The target is a CoxG family protein from Hyphomicrobiales.

Target sequence: MELYDEVAINASPKQVYAALNDLDVLKRCIPGCGGLQRLSDTELEAMVVLKIGPIKARFSGIVKLDQSGAPESFSLSGHGNGGMAGHVRGGAQVTLVADGVDRTILRYGARAEVGGKLAQLGNRLVQSTARTLSAKFFETFAVVAGGNAVQAIKR

Starting binder sequence: QDLLEEQIEALIEEARKYDTEAARRFIRRMDRKRREYRRSGLTGAARYAQMEKLSDEFGAFLESLDQ

Predicted structure:
């Protein structure tokens, strides 16, 4: 499975990059997120409940970050174990392009491979699910990163 | 390009793997929903809610085959 897309965000590239690396922001944006914890500068532990076709399962695993292209790009890779449901492995690349002073075009590509029961699903269903999850993430992210009221309420 | 339409097409493709009356009924239902969606459209949270409902219906269809 591969997908590519872009989204416009009403924030500077620096602000967008900071939001992409903020665990509280990521927790709000990841569909089905049950946990996200930093293990080190380059590793996160994640637990996510996902529904893919007829399969609803809890996936947990490690995500490795590569921030060597900061602040213009970063990538991640990882794997998730869903027990009897199967497993996933994949990665994503993100590039930030300034579109004026306070606006960014975020471009992303993602790849994923599935195994176990998930591998029995048709490619079109896996692709549809991945595109939906990505759209949900970035729609929420654009509001959180470009929104003003959340930051004003911060405790 | 449209997330809900893409989902419906994917669910139809999965259901075609089965040669049963239940699968044919499910496909007809998805075809009706696709036509309704193309005429009225859904966006935002309502679209995601409908997509979750269709996933649940697909799961129920598959469970009916194991009986």
């Amino acid at each position: 499975m591969e997908l590519y897309d872009e989204v416009a965000i009403n924030a500077s590239p620096k602000q967008v990059y900071a939001a992409l690396n903020d665990l509280d922001v990521l927790k709000r944006c990841i569909p089905g997120c049950g946990g996200l914890q930093r293990l080190s500068d380059t590793e996160l532990e994640a637990m996510v409940v996902l529904k893919i076709g007829p399969i609803k399962a809890r996936f947990s695993g490690i995500v490795k970050l590569d921030q060597s292209g900061a602040p213009e790009s970063f990538s991640l890779s990882g794997h998730g174990n869903g027990g009897m449901a199967g497993h996933v492995r994949g990665g994503a690349q993100v590039t930030l392009v300034a579109d004026g002073v306070d606006r960014t075009i975020l471009r992303y590509g993602a790849r994923a491979e599935v195994g176990g029961k998930l591998a029995q699903l048709g490619n079109r269903l896996v692709q549809s699910t991945a595109r939906t999850l990505s759209a949900k993430f970035f729609e929420t992210f654009a509001v959180v990163a470009g929104g003003n009221a959340v930051q004003a309420i911060k405790r | 390009q449209d997330l809900l339409e893409e989902q419906i097409e994917a669910l139809i493709e999965e259901a075609r793997k089965y040669d049963t009356e239940a699968a044919r009924r499910f496909i007809r239902r998805m075809d009706r929903k696709r036509r309704e969606y193309r005429r009225s459209g859904l966006t935002g949270a309502a679209r995601y809610a409908q997509m979750e409902k269709l996933s649940d219906e697909f799961g129920a269809f598959l469970e009916s085959l194991d009986q």

All structures and outcomes below are computed predictions, assessed at the binding interface, and none has been measured.

## Candidate 1: Leu11Ile

With the Leu11Ile variant, binding is expected to decrease sharply relative to the parent, the best design so far, which here is the starting binder. Leu11 sits in the binder's first helix and only grazes the target's Leu125, while Ile11 keeps no consistent contact with the target.

So faint a contact hardly explains so large a loss. Isoleucine branches at the beta carbon, close to the backbone, and may disturb the helix or its fit within the binder. The mutation is dropped.

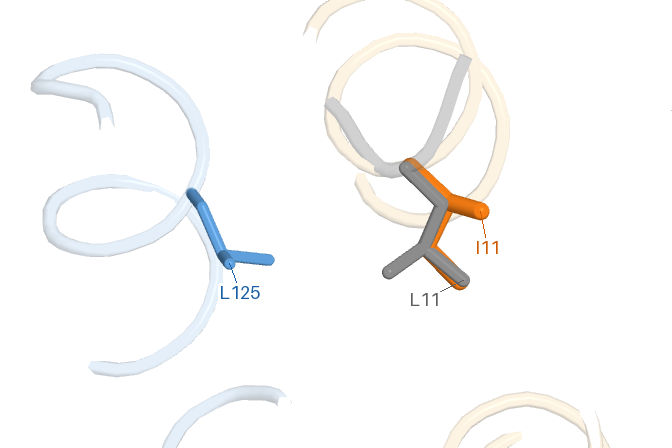
Leu11Ile near the target's Leu125, with the old side chain in gray, the new one in orange and the target in blue. Each close-up shows one of several predicted models, with close polar atoms joined by dashes; the text goes by what most predictions agree on, which may be fewer bonds.

## Candidate 2: Leu62Ile

Leu62Ile, when placed in the parent, shifts predicted binding favorably. Position 62, in the binder's third helix, rests against Pro54 in a target loop both before and after the mutation. Elsewhere, the binder's Glu52 gains a salt bridge to the target's Lys51.

Proline offers a nonpolar ring that suits either side chain. Isoleucine may fit it a little differently, settling the helix so that the new charge pair can form. The same chemical swap can thus have opposite effects at different sites. This candidate becomes the parent.

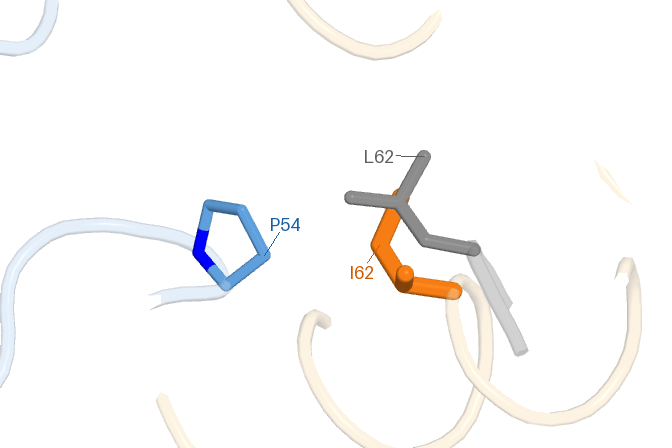
Leu62Ile beside the target's Pro54.

## Candidate 3: Asp56Trp + Phe58Thr

In this model, Asp56Trp + Phe58Thr appears to leave the binder far worse at binding the target. In the parent's third helix, Asp56 forms a salt bridge with the target's Lys51, and Phe58 lies against the target's Gly53 and Pro54. The variant cannot be placed reliably, so its contacts are unknown.

Tryptophan removes the negative charge, and threonine offers much less surface for covering the loop. Either change could be responsible, and neither is kept.

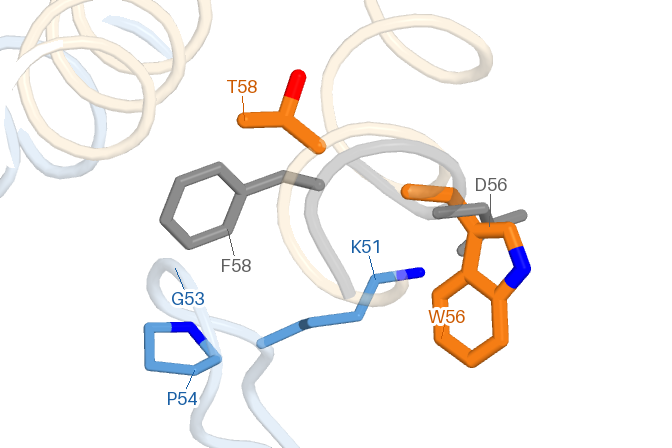
Asp56Trp + Phe58Thr laid onto the parent's pose, with the target's Lys51, Gly53 and Pro54.

## Candidate 4: Leu3Gln + Phe58Met

The predicted effect of Leu3Gln + Phe58Met is that binding gets much weaker. Leu3, near the start of the first helix, leans on the target's Arg131, while Phe58 covers the target's Gly53 and Pro54. The model finds no dependable arrangement for the mutated complex.

Arginine has a hydrocarbon stem that leucine can shield, a job for which polar glutamine is less suited. Methionine is still nonpolar but lacks phenylalanine's flat, rigid face. Both losses are plausible, though they cannot be separated here. The parent stays.

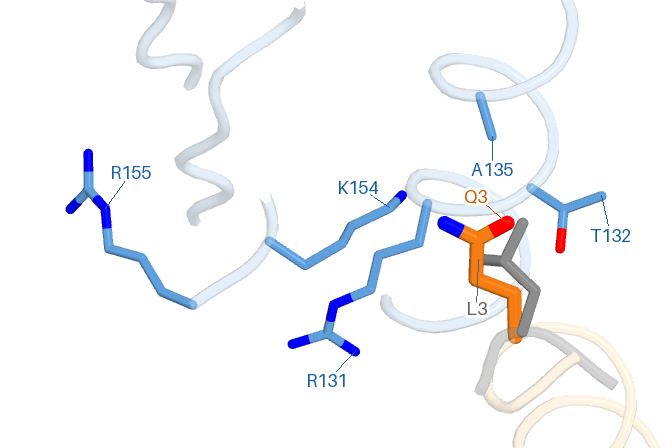
Leu3Gln with the target's Arg131, Thr132, Ala135, Lys154 and Arg155.

## Candidate 5: Gln7Leu + Glu14Lys

With Gln7Leu + Glu14Lys in place, predicted binding falls steeply. Both positions are in the first helix. Gln7 brushes the target's Ser128, and Leu7 makes similarly faint contact with Ser128 and Leu125. Glu14 hydrogen-bonds to the backbone of the target's Gly122 and rests on Leu125, whereas Lys14 bonds to the backbone of Gln120 and lies against Leu121.

The binder's Lys17 loses its own bond to Gln120, and the salt bridge from its Glu52 to the target's Lys51 disappears. Replacing a hydrogen-bond acceptor with a donor may make Lys14 compete with Lys17, although Leu7 could also contribute. Both mutations are discarded.

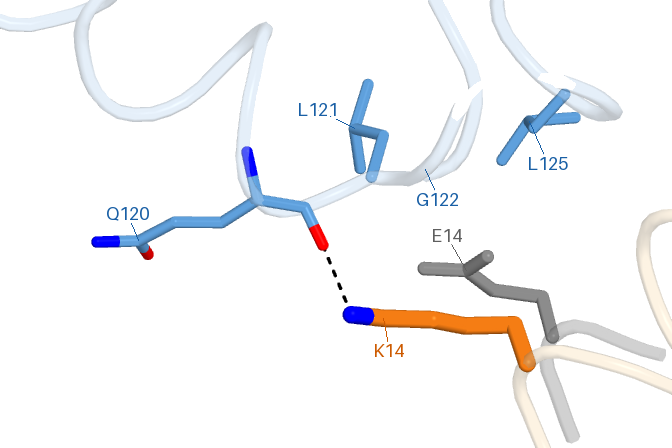
Glu14Lys with the target's Gln120, Leu121, Gly122 and Leu125.

## Candidate 6: Gly59Ala

For the Gly59Ala variant, binding is expected to stay about level with the parent. Neither residue at this third-helix position makes lasting contact with the target. Alanine generally favors a helix more than glycine does, but any such benefit does not show at the interface. Gly59 is retained.

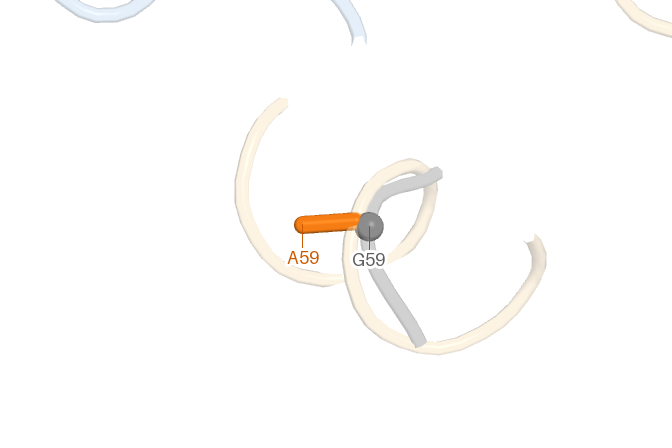
Gly59Ala, with no target residue close enough to be drawn.

## Candidate 7: Ala10Ile

Introducing Ala10Ile into the parent moves predicted binding in a strongly unfavorable direction. Ala10, in the first helix, nestles against the target's Arg124 and Leu125. With isoleucine there, the binder's placement becomes uncertain.

Alanine's methyl group lets two helices approach closely, and a larger, branched side chain probably holds them apart. Extra nonpolar surface helps only where there is room for it. Because this mutation comes alone, the loss can be assigned to position 10, which remains alanine.

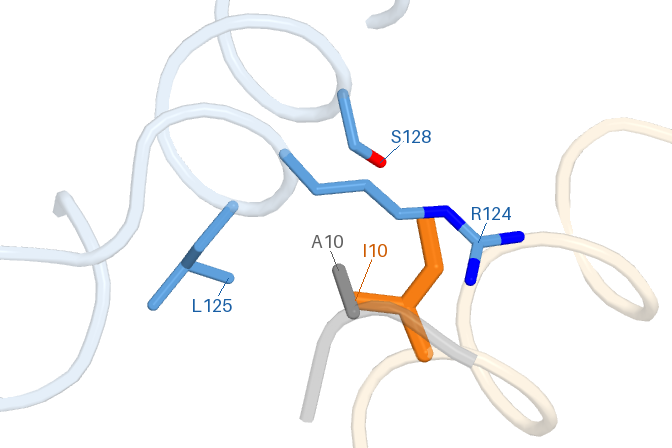
Ala10Ile with the target's Arg124, Leu125 and Ser128.

## Candidate 8: Tyr48Gln + Asp56Glu

In the model, Tyr48Gln + Asp56Glu seems to make the binder much poorer at binding the target. Tyr48, in the third helix, lies against the target's Lys136 and Glu139 and also hydrogen-bonds to Glu139. Asp56 pairs with the target's Lys51. No trustworthy bound structure emerges for the variant.

Glutamine can form hydrogen bonds but cannot replace the broad surface of a ring. Glutamate preserves aspartate's charge while extending its reach by a carbon. Losing the ring looks like the greater disruption, but the pair does not establish that. Neither mutation goes forward.

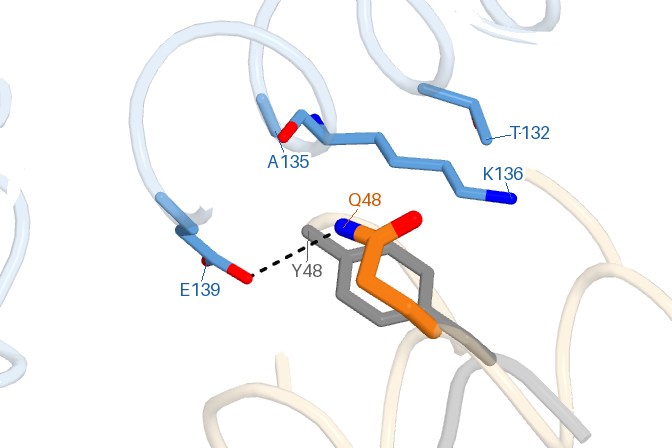
Tyr48Gln with the target's Thr132, Ala135, Lys136 and Glu139.

## Candidate 9: Tyr48Phe + Glu52Asp

The predicted result of Tyr48Phe + Glu52Asp is that binding gets stronger. Phe48 gives up tyrosine's hydrogen bond to the target's Glu139, keeps the contacts with Lys136 and Glu139, and adds one with Ala135. A helical turn away, the salt bridge from binder position 52 changes partners: Glu52 pairs with the target's Lys51, whereas Asp52 pairs with Lys136.

The hydroxyl is apparently dispensable in this combination. A plain ring may sit better against alanine and the stems of the charged residues, while the shorter acid secures the same target helix. Neither mutation can take the credit alone, and both enter the new parent alongside Ile62.

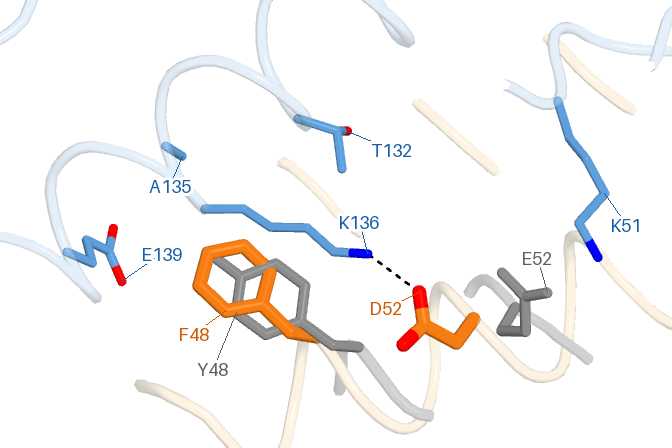
Tyr48Phe + Glu52Asp with the target's Lys51, Thr132, Ala135, Lys136 and Glu139.

## Candidate 10: Gln7Glu + Phe48Leu

With Gln7Glu + Phe48Leu in place, computed binding drops a long way. In the parent, Gln7 only skims the target's Ser128, while Phe48 spans Ala135, Lys136 and Glu139. The variant's position on the target is too uncertain to interpret.

Leucine keeps the nonpolar character of position 48 but may be too small or wrongly shaped to cover that patch. Glu7 also adds a charge at the interface, so the cause is unresolved. The parent is unchanged.

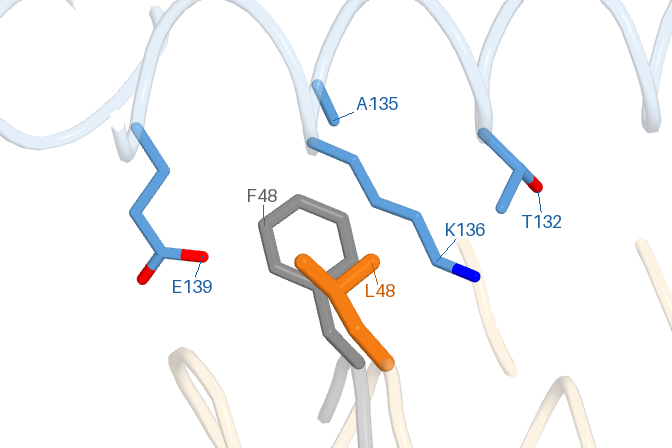
Phe48Leu with the target's Thr132, Ala135, Lys136 and Glu139.

## Candidate 11: Ser55Asp

Once Ser55Asp is introduced, binding is expected to remain close to the parent's. Ser55, in the third helix, has only glancing contact with the target's Lys51, and so does Asp55. An acid near a lysine need not form a salt bridge, since distance and direction matter too, and this lysine already has a partner in the binder's Asp56. The mutation is not adopted.

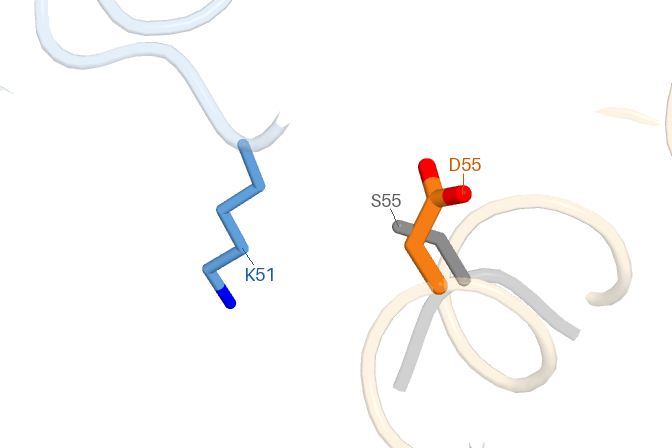
Ser55Asp near the target's Lys51.

## Candidate 12: Glu13Trp

Glu13Trp, when placed in the parent, leaves predicted binding roughly where it was. Glu13, in the first helix, makes only light contact with the target's Arg124, while Trp13 settles against it. The binder's Glu6 also gains contact with the target's Ser128.

Aromatic rings often pair well with arginine, but the added contact may simply offset the loss of a negative charge near that positive residue. Glu13 stays.

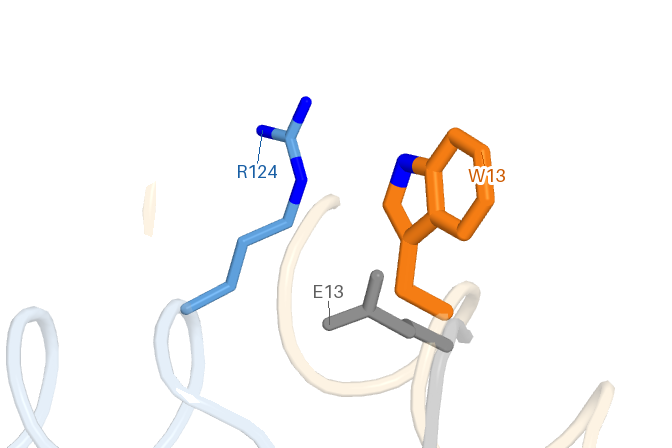
Glu13Trp beside the target's Arg124.

## Candidate 13: Lys17Arg

In this model, Lys17Arg appears to leave the binder no better or worse at binding the target. At this first-helix position, both residues hydrogen-bond to the backbone of the target's Gln120, and arginine also rests against Leu121. Either can donate to a backbone carbonyl, which probably explains why they are interchangeable here. The parent keeps Lys17.

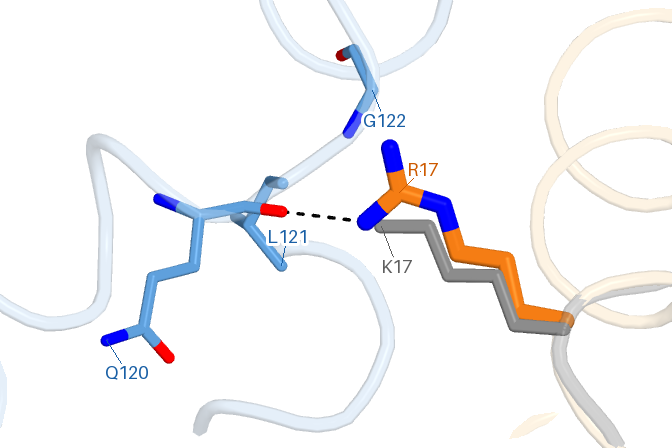
Lys17Arg with the target's Gln120, Leu121 and Gly122.

## Candidate 14: Glu9Phe + Phe48Leu

The expected effect of Glu9Phe + Phe48Leu is that binding becomes far weaker. The parent's Glu9, in the first helix, forms a salt bridge with the target's Arg124, and Phe48 covers Ala135, Lys136 and Glu139. The model cannot settle on a bound position for the variant.

Phe9 cannot supply the charge pair, and Leu48 again removes the ring. Two large losses with Leu48 cast suspicion on it, but each involves a second mutation. This pair is set aside.

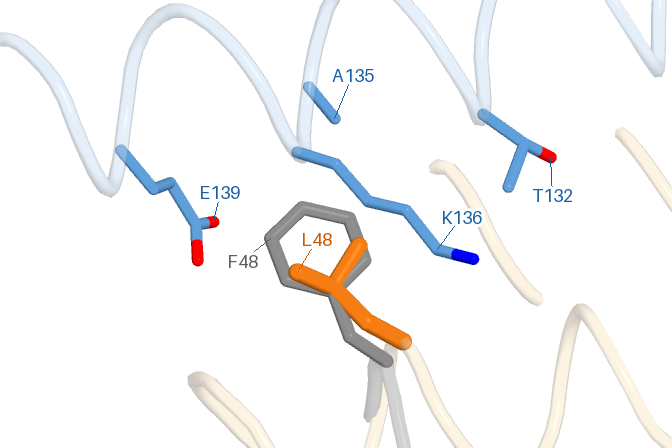
Phe48Leu shown with Thr132, Ala135, Lys136 and Glu139 of the target.

## Candidate 15: Leu3Pro + Phe48Tyr

With Leu3Pro + Phe48Tyr in place, predicted binding declines severely. The mutations replace the leucine on the target's Arg131 and the phenylalanine on Ala135, Lys136 and Glu139, and the resulting complex is not reliably modelled.

Proline lacks leucine's reach and restricts the backbone, so it may alter the start of the first helix. Tyr48 is accommodated in earlier parents, which makes Pro3 the likelier cause, although those parents have Glu52 rather than Asp52. Neither mutation is retained.

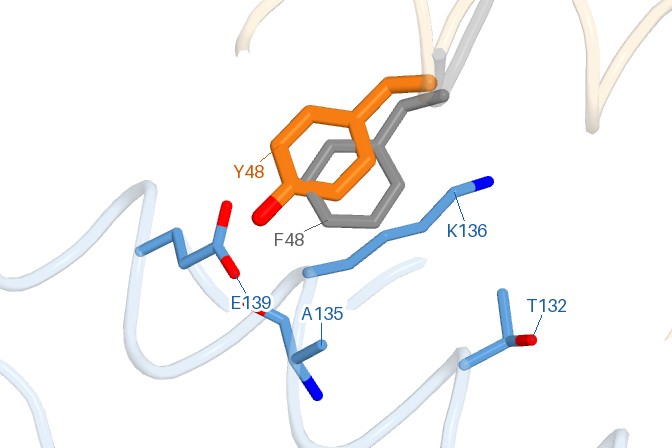
Phe48Tyr laid onto the parent's pose, with the target's Thr132, Ala135, Lys136 and Glu139.

## Candidate 16: Asp31Glu + Ser55Ile

For Asp31Glu + Ser55Ile, binding is expected to be about the same as the parent's. Position 31, in the binder's second helix, has no persistent target contact with either acid. Ile55 lies against the target's Lys51, which serine only grazes, and the binder's Phe48 gains contact with the target's Thr132.

Isoleucine presumably meets the lysine's hydrocarbon stem, yet the extra contacts bring no clear benefit. Position 55 seems tolerant of quite different side chains. The parent stands.

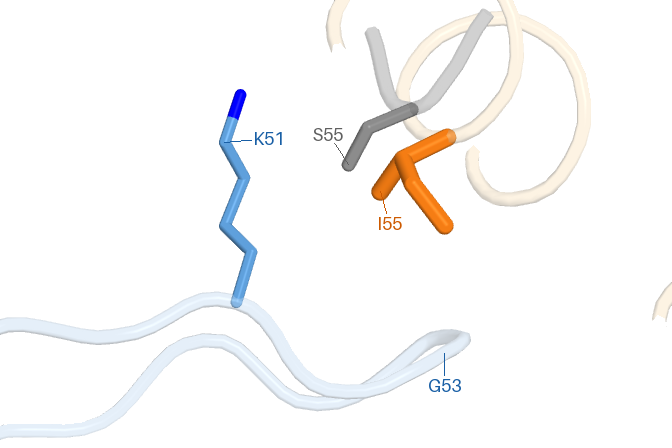
Ser55Ile with the target's Lys51 and Gly53.

## The resulting design

The best design is candidate 9, which carries Tyr48Phe + Glu52Asp + Leu62Ile. It is predicted to bind better than the starting binder, and its interface is modelled with confidence.

Final binder sequence: QDLLEEQIEALIEEARKYDTEAARRFIRRMDRKRREYRRSGLTGAARFAQMDKLSDEFGAFIESLDQ

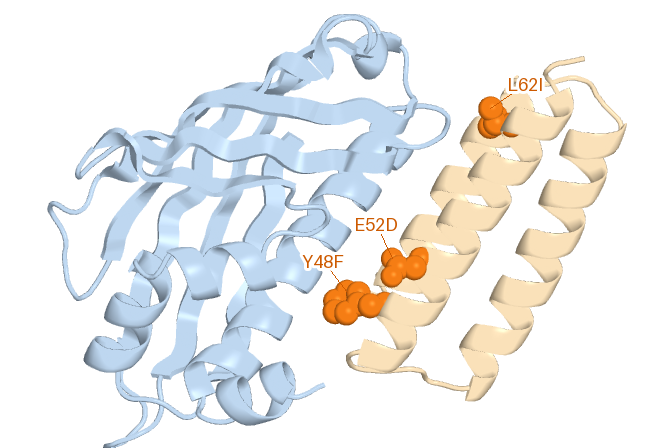
The whole final complex, with the target in pale blue, the binder in pale orange and the side chains that differ from the start as orange spheres.

## What the target wants from a binder

Along the binder's first helix, the predictions favor a small residue at position 10, against the target's Arg124 and Leu125, and leucine at position 11. The best design surrounds these with Leu3 on the target's Arg131, acids at positions 6 and 9 for Arg131 and Arg124, and Glu14 bonding to the backbone of Gly122. At position 17, either lysine or arginine serves the backbone of Gln120.

Along the third helix, they favor an aromatic ring at position 48, with phenylalanine over the target's Ala135, Lys136 and Glu139 accompanied by Asp52 for Lys136. The binder's Arg47 pairs with the target's Glu139, its Met51 rests on Thr132, and its Asp56 pairs with Lys51. Phe58 and Ile62 provide nonpolar cover for the target's Gly53–Pro54 loop, with isoleucine preferred to leucine at 62.

The clearest things to avoid are isoleucine at binder positions 10 and 11. Removing the rings at 48 or 58, replacing Leu3 or Asp56, and losing the acids at 9 or 14 also look risky, though that evidence comes only from paired mutations. The changes tried at positions 13, 17, 31, 55 and 59 make little predicted difference, even when they add contacts.